Fitting a helical minibinder to a DUF2267 protein

How do you cover a surface where oily side chains lie right beside charged ones? Burying the first kind is generally favorable, while burying the second costs energy unless a polar partner replaces the lost water. That is the problem posed by this largely helical site on a DUF2267 domain-containing protein from Ohtaekwangia sp. Every structure and binding effect here is computed, and nothing has been measured.

The target sequence is: MFEAHEVEARKFVGQVAAEMNQPEDHQTVMRVMTSVFHAIRDVITVEESLHLIAQLPLYIKGLYVTEWHLGEKKKMKDKDDFIESLLLKNDKTGALDFGTDEKALTRTKAVIKVLKRKVSPGLIEKLIAQFPADLKDLWYEDAVAGSPAKSIL

The starting binder, 70 residues long, is: MTKEEKEEKLEMIKILFEIDEALKKISNEYLERNEGTDLYEAKKVARDLIEESREDEKELIKDLKEVLAQ

Predicted starting complex, target first:
């Protein structure tokens, strides 16, 4: 039913808004979500993108598939490449939405955190496997108090 | 149904049509890029995912057309 799809999509957006500490600015949340989805889409294969959208709420799937062209993939190697990709997804608002490295990575992690709640763990592992090594930590909780992997730095 | 509710539902119909168009486009591009390899399996997977999405969209479009006819 149409109303059920709308409710699921609003719940997803509301969860991202909460993770971003932006509970009342859904326009910014929607732009951020779209840009992050498109950056993820550029990293993973078409096959995994199709598996991913099959598990998303219908309206959120719609955001994912906008402006999709297979010939536009760029090889991302590190966080600088990913942040540049985010900035370029919307030339009018990209600097506002992702204008510092901290903001860009924090907002990406917020979207991914909600995505991990919605999507099966098996698919999440397949997505992580397709991410370059420098970008894999976007998929894991940033444990401020004691992340062993981060303490090497 | 209010004017704003009708406008919101029309926007969602546009998104449903855009999803269908995008998936058809990507399916065709994917098959072209995999021409001459394991094309049967790639074609089957792409078709099955697109068809499943279309069935959900058909029900949504039907409901929205009924609302718009009011």
């Amino acid at each position: 039913m149409f109303e059920a799809h709308e409710v699921e999509a609003r719940k997803f957006v509301g969860q991202v808004a909460a993770e971003m500490n932006q509970p009342e600015d859904h326009q910014t949340v929607m732009r951020v979500m779209t840009s992050v989805f498109h950056a993820i889409r550029d990293v993973i294969t078409v096959e995994e993108s199709l598996h991913l959208i099959a598990q998303l709420p219908l309206y959120i799937k719609g955001l994912y598939v906008t402006e999709w062209h297979l010939g536009e993939k760029k090889k991302m190697k590190d966080k600088d490449d990913f942040i540049e990709s985010l900035l370029l997804k919307n030339d009018k608002t990209g600097a506002l939405d992702f204008g510092t490295d901290e903001k860009a990575l924090t907002r990406t992690k917020a979207v991914i955190k909600v995505l991990k709640r919605k999507v099966s763990p098996g698919l999440i592992e397949k997505l992580i496997a397709q991410f370059p090594a420098d970008l894999k930590d976007l998929w894991y909780e940033d444990a401020v108090a004691g992340s062993p992997a981060k303490s090497i730095l | 149904m209010t004017k704003e509710e009708k406008e919101e539902k029309l926007e969602m119909i546009k998104i449903l049509f855009e999803i269908d168009e995008a998936l058809k486009k990507i399916s065709n591009e994917y098959l072209e890029r995999n021409e001459g390899t394991d094309l049967y399996e790639a074609k089957k997977v792409a078709r099955d995912l697109i068809e499943e999405s279309r069935e959900d969209e058909k029900e949504l479009i039907k409901d929205l057309k009924e609302v718009l006819a009011q």

The binder's first helix runs from the target's Phe2 past Tyr59 and Val65 to a loop carrying Leu70, and its second helix lies alongside. Each substitution is made in the binder and judged against the best design so far.

We begin with E29W/S53W. Glu29 rests on the target's Leu70 and hydrogen-bonds to its backbone, while Ser53 hydrogen-bonds to the target's Lys61. The pair ranks lower and has no reliable pose. Lost hydrogen bonds or added bulk could be responsible, at either position.

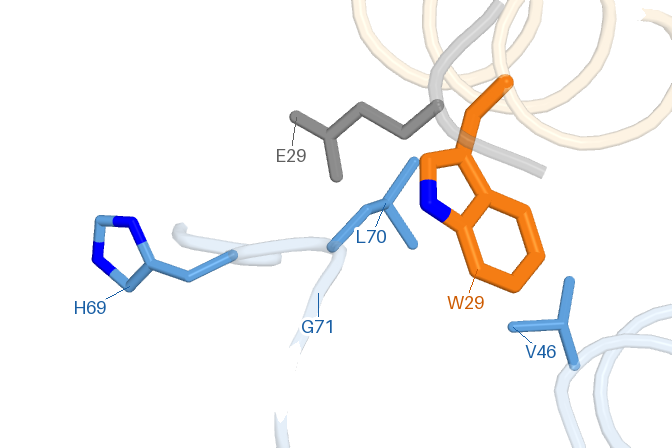
E29W near the target's Val46, His69, Leu70 and Gly71, with the old side chain gray, the new one orange and target residues blue. The close-ups each come from a single predicted structure, whose polar contacts are dashed; a bond that most other predictions lack is treated as absent in the text.

Trial 2, Y30K, replaces a ring that lies against the target's Val46. By the model, this variant is less likely to bind, and its placement is uncertain. A flexible, charged chain may cover valine poorly.

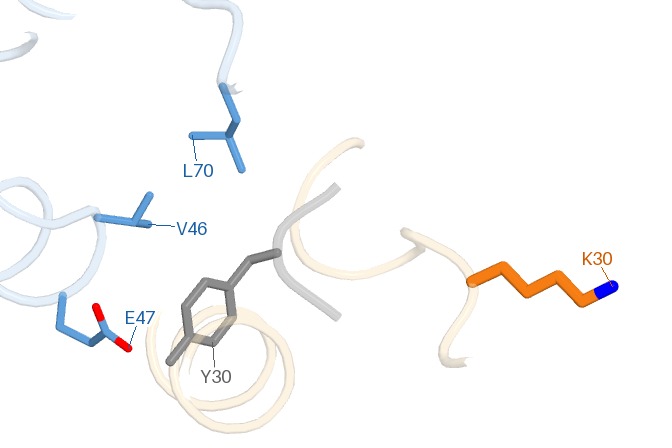
Y30K laid onto the earlier pose, with the target's Val46, Glu47 and Leu70.

Y30E puts the opposite charge at that same Val46 contact. The predicted effect is negative, again without a trustworthy pose. Since both charges fare poorly, the missing ring is the likelier explanation.

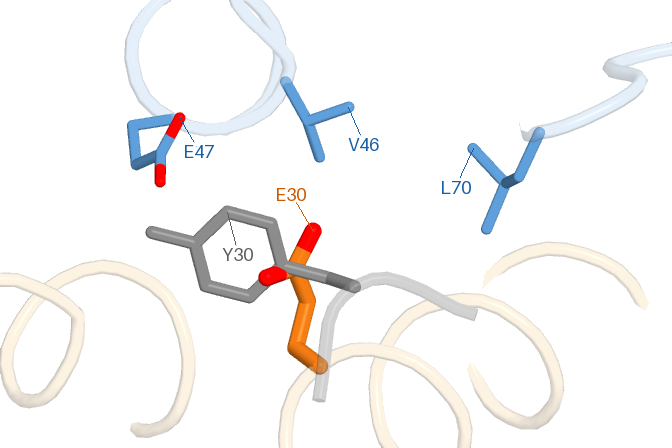
Y30E beside the target's Val46, Glu47 and Leu70.

Trial 4 is R33K, where the arginine leans on the target's Leu70. The ranking is essentially unchanged, so we keep arginine. Lysine hydrogen-bonds to the Leu70 backbone, perhaps trading one modest contact for another.

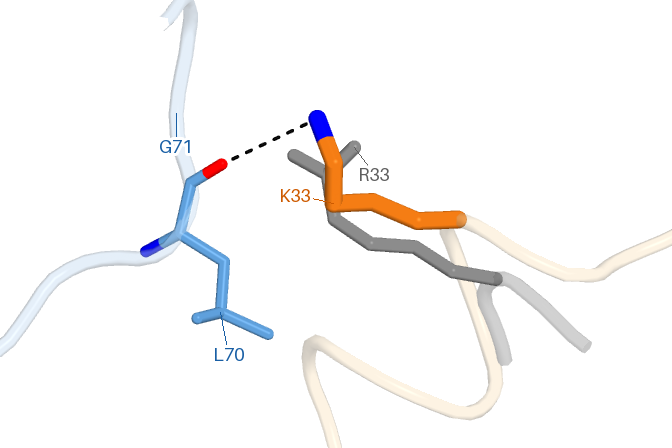
R33K with the target's Leu70 and Gly71.

Next comes I26Y, at an isoleucine nestled against the target's Trp68, His69 and Leu70. The result is a poorer predicted binder that the model cannot place with confidence. Tyrosine may be too long for this spot along the loop.

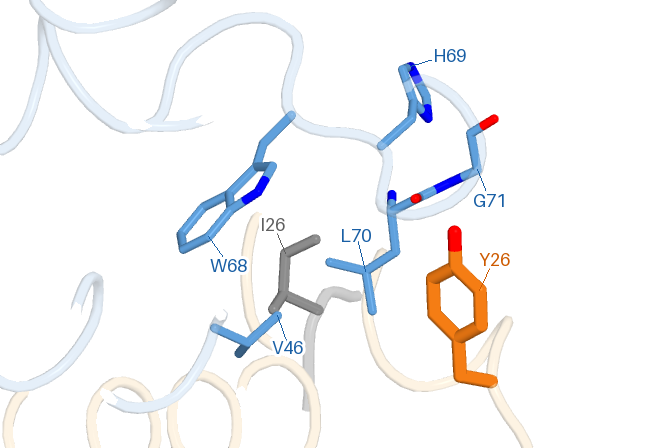
I26Y laid onto the earlier pose, with the target's Trp68, His69 and Leu70.

Trial 6, E29Y, changes only the glutamate that hydrogen-bonds to the target's Leu70 backbone. It ranks lower, and no dependable pose emerges. Plausibly, a ring cannot reproduce the glutamate's polar contact.

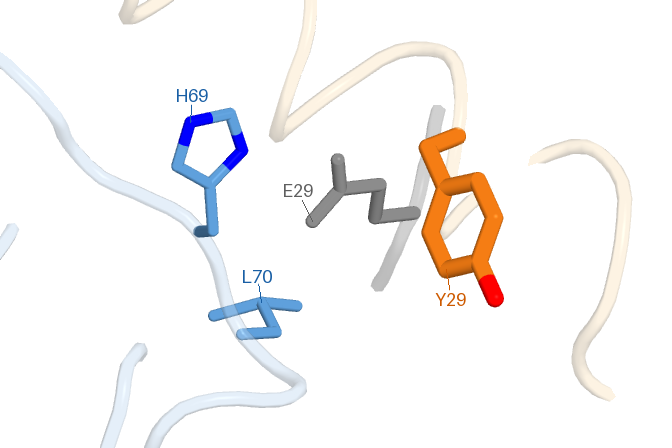
E29Y laid onto the earlier pose, near the target's His69 and Leu70.

In L23W/L49V, Leu23 only grazes the target's Leu50, Ile53 and Trp68, while Leu49 sits against Leu50. The predicted effect is negative. With an uncertain pose, we cannot separate crowding by tryptophan from the shorter reach of valine.

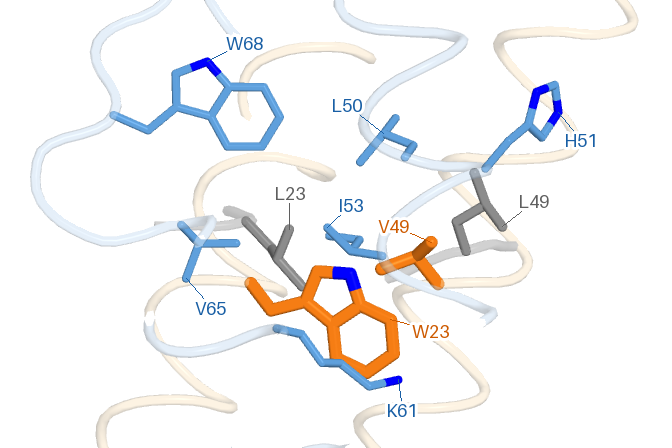
L23W/L49V among the target's Leu50, Ile53, Lys61, Val65 and Trp68.

Trial 8, Y30R, returns to the ring on the target's Val46. This variant is less likely to bind, by the model, and lacks a convincing pose. Even arginine's flat, charged tip seems no replacement for an aromatic face.

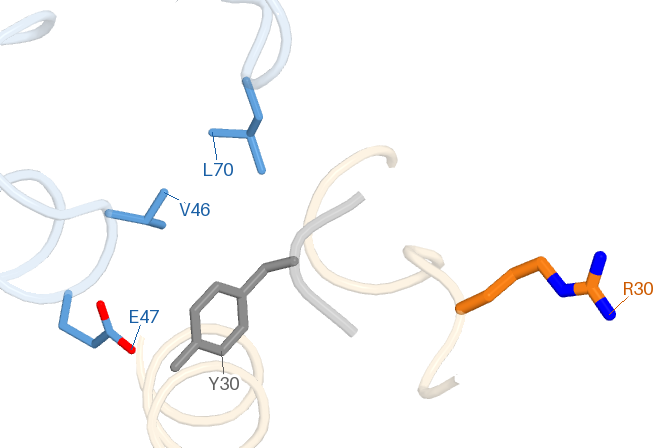
Y30R laid onto the earlier pose, with the target's Val46, Glu47 and Leu70.

E8M removes a glutamate that forms a salt bridge with the target's Arg10 but also sits near the like-charged Glu6. It ranks about level and is not kept. Methionine touches Glu6 and the pose shifts: the binder's Val45 and Leu49 gain contacts, while its Leu64 leaves the target's Phe2. Gains and losses may simply cancel.

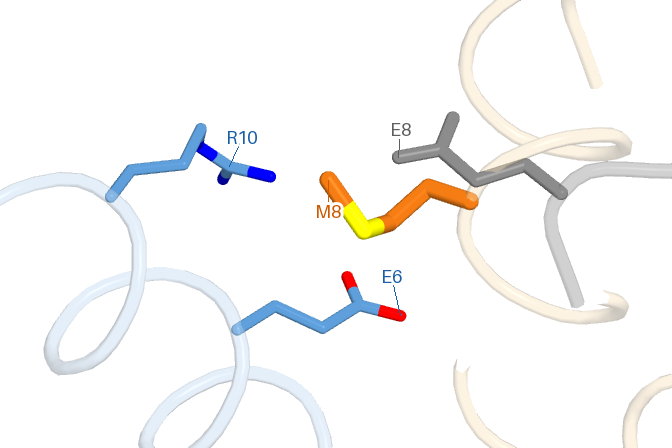
E8M with the target's Glu6 and Arg10.

Trial 10, S53L, alters just the serine that hydrogen-bonds to the target's Lys61. We get a poorer predicted binder, with no settled placement. Leucine cannot make that bond, and it also demands more room.

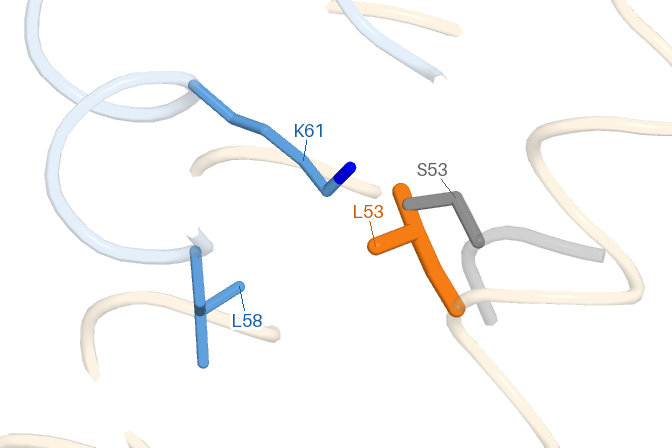
S53L next to the target's Leu58 and Lys61.

E29S/S53Y again changes the hydrogen-bonding partners of the target's Leu70 and Lys61. It ranks lower, and the pose is unreliable. Both new side chains carry hydroxyls, but perhaps at the wrong distances; neither can be singled out.

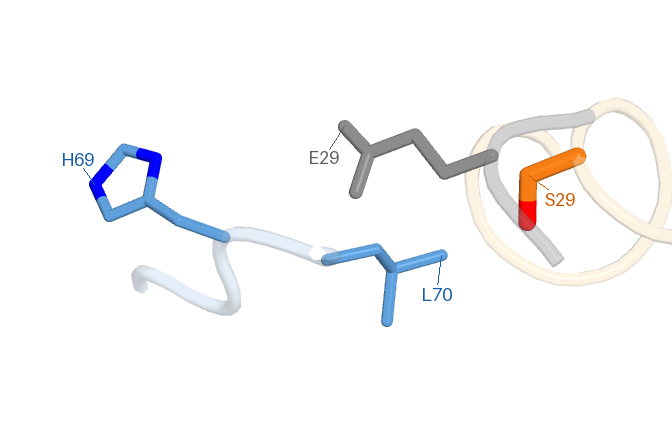
E29S near the target's His69 and Leu70.

Trial 12 is D20S, at an aspartate with no consistent target contact. The predicted effect is large and positive, and this becomes the best design so far. Serine makes no lasting contact either, but the binder shifts. Its Ile13 and Leu16 now meet the target's Phe2, and Met12 meets Glu6. Its Glu8 moves away from Glu6, while Ile19 loses Lys61 and Ala22 loses Val65. Removing a charge may permit a better seating, though local contacts do not explain the gain.

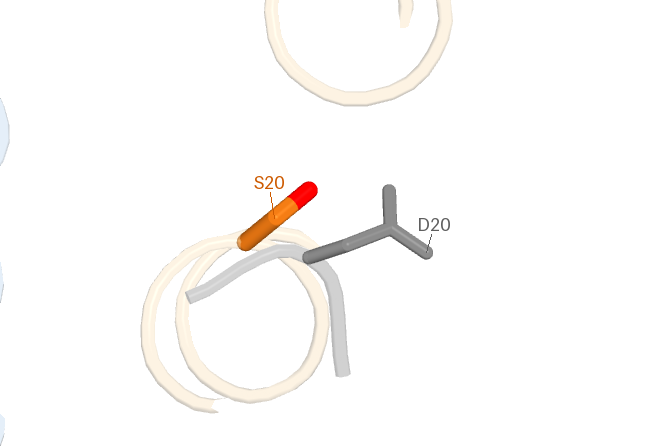
D20S, with the old binder laid onto the new pose and no target residue near enough to draw.

Carrying Ser20 forward, we try L23W alone. In the shifted pose, Leu23 lies against the target's Lys61 and Val65. The variant ranks far lower. Tryptophan keeps both neighbors and adds Leu58, and further contacts appear elsewhere, so the contacts do not account for the drop. As may have happened in trial 7, the large ring could strain the fit.

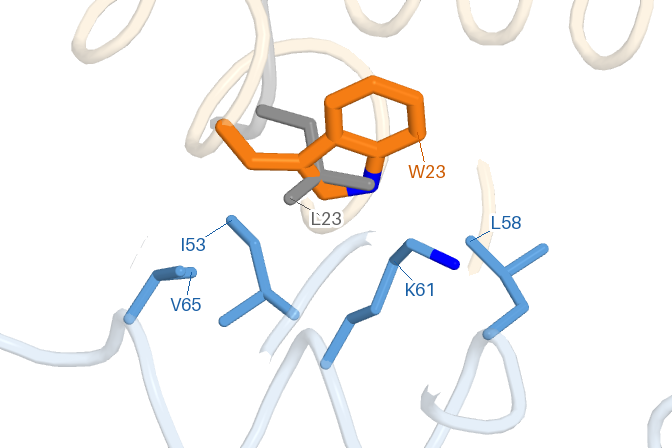
L23W with the target's Ile53, Leu58, Lys61 and Val65.

Trial 14 is L16F/V45T. Leu16 touches the target's Phe2, His5 and Leu58, and Val45 touches Leu50. This is a better predicted binder, and it takes over as the best design so far. Phenylalanine keeps the leucine's partners and adds Tyr59. Threonine, similar in shape to valine, keeps Leu50 and hydrogen-bonds to His51. Elsewhere, the binder's Met12 reaches Tyr59 and Leu49 reaches Ala54, although its Asp63 approaches the like-charged Glu3. Fuller aromatic packing and the new hydrogen bond could each help, but neither is tested alone.

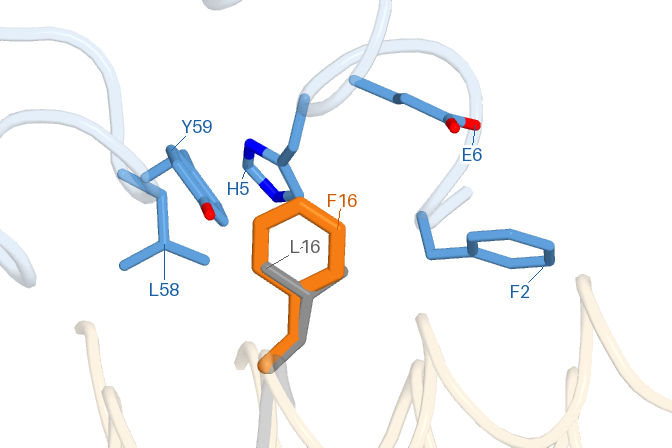
L16F among the target's Phe2, His5, Glu6, Leu58 and Tyr59.

On that design we make Y30W/R33V. Tyr30 now covers the target's Val46, Glu47 and Leu50 and hydrogen-bonds to Glu47, while Arg33 touches Leu70 and bonds to its backbone. The predicted effect is about neutral, and the pair is left behind. Tryptophan loses the Glu47 bond but extends to Leu70, which valine no longer holds, and the binder's Leu39 meets Glu47. This fits a preference for a ring at position 30, though the two substitutions may offset each other.

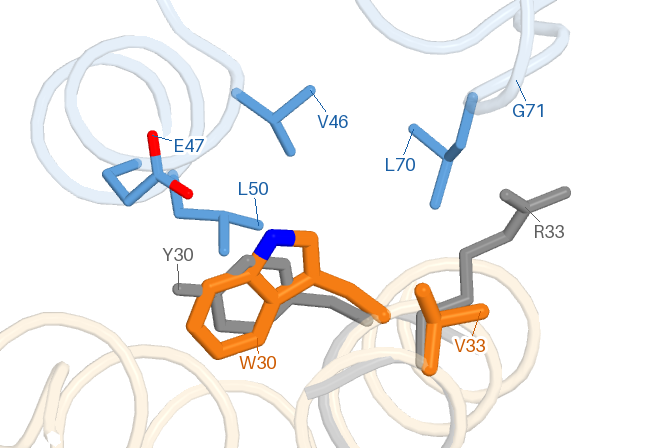
Y30W/R33V with the target's Val46, Glu47, Leu50 and Leu70.

Trial 16, I13P, replaces a first-helix isoleucine that rests on the target's Phe2. By the model, the variant is far less likely to bind. Proline only brushes Phe2, and the binder's Lys9, Met12 and Phe16 all lose it. Lacking a backbone amide hydrogen, proline probably distorts the helix that presents them.

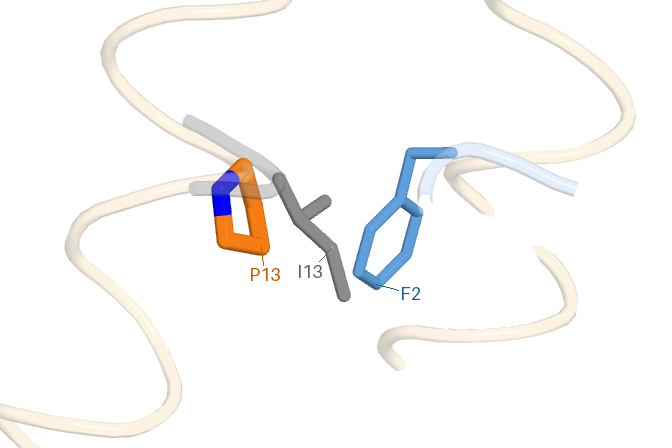
I13P beside the target's Phe2.

The best design overall is therefore L16F/D20S/V45T, which ranks far higher than the start and has a confidently predicted interface.

Its sequence is: MTKEEKEEKLEMIKIFFEISEALKKISNEYLERNEGTDLYEAKKTARDLIEESREDEKELIKDLKEVLAQ

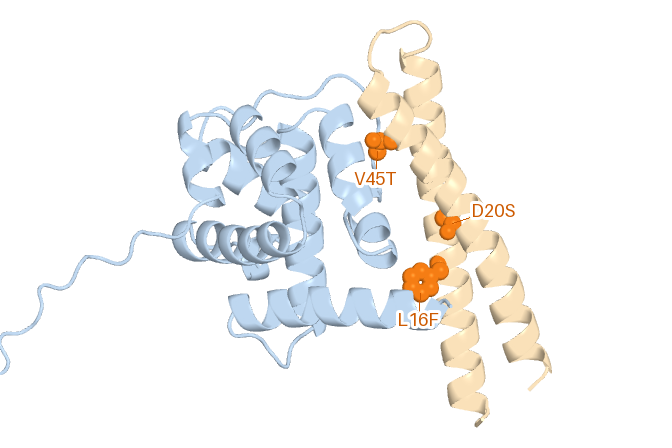
The whole final complex, with the target pale blue, the binder pale orange and the side chains changed from the start as orange spheres.

So what does this target want? The predictions favor an intact first helix, with nonpolar side chains at binder positions 12, 13, 15, 16 and 19 covering the target's Phe2, Leu58 and Tyr59. They favor serine over aspartate at 20, medium-sized aliphatic residues at 23 and 26 against the target's Val65, Trp68 and Leu70, and an aromatic ring at 30 over Val46. Glutamate is preferred at 29, while 33 appears more forgiving. On the second helix, Thr45 and Leu49 meet the target from Leu50 to Ala54, with Thr45 favored in combination with Phe16.

The predictions argue against proline at 13, large rings at 23, 26 or 29, charge at 30 and, at least in the starting pose, bulk at 53.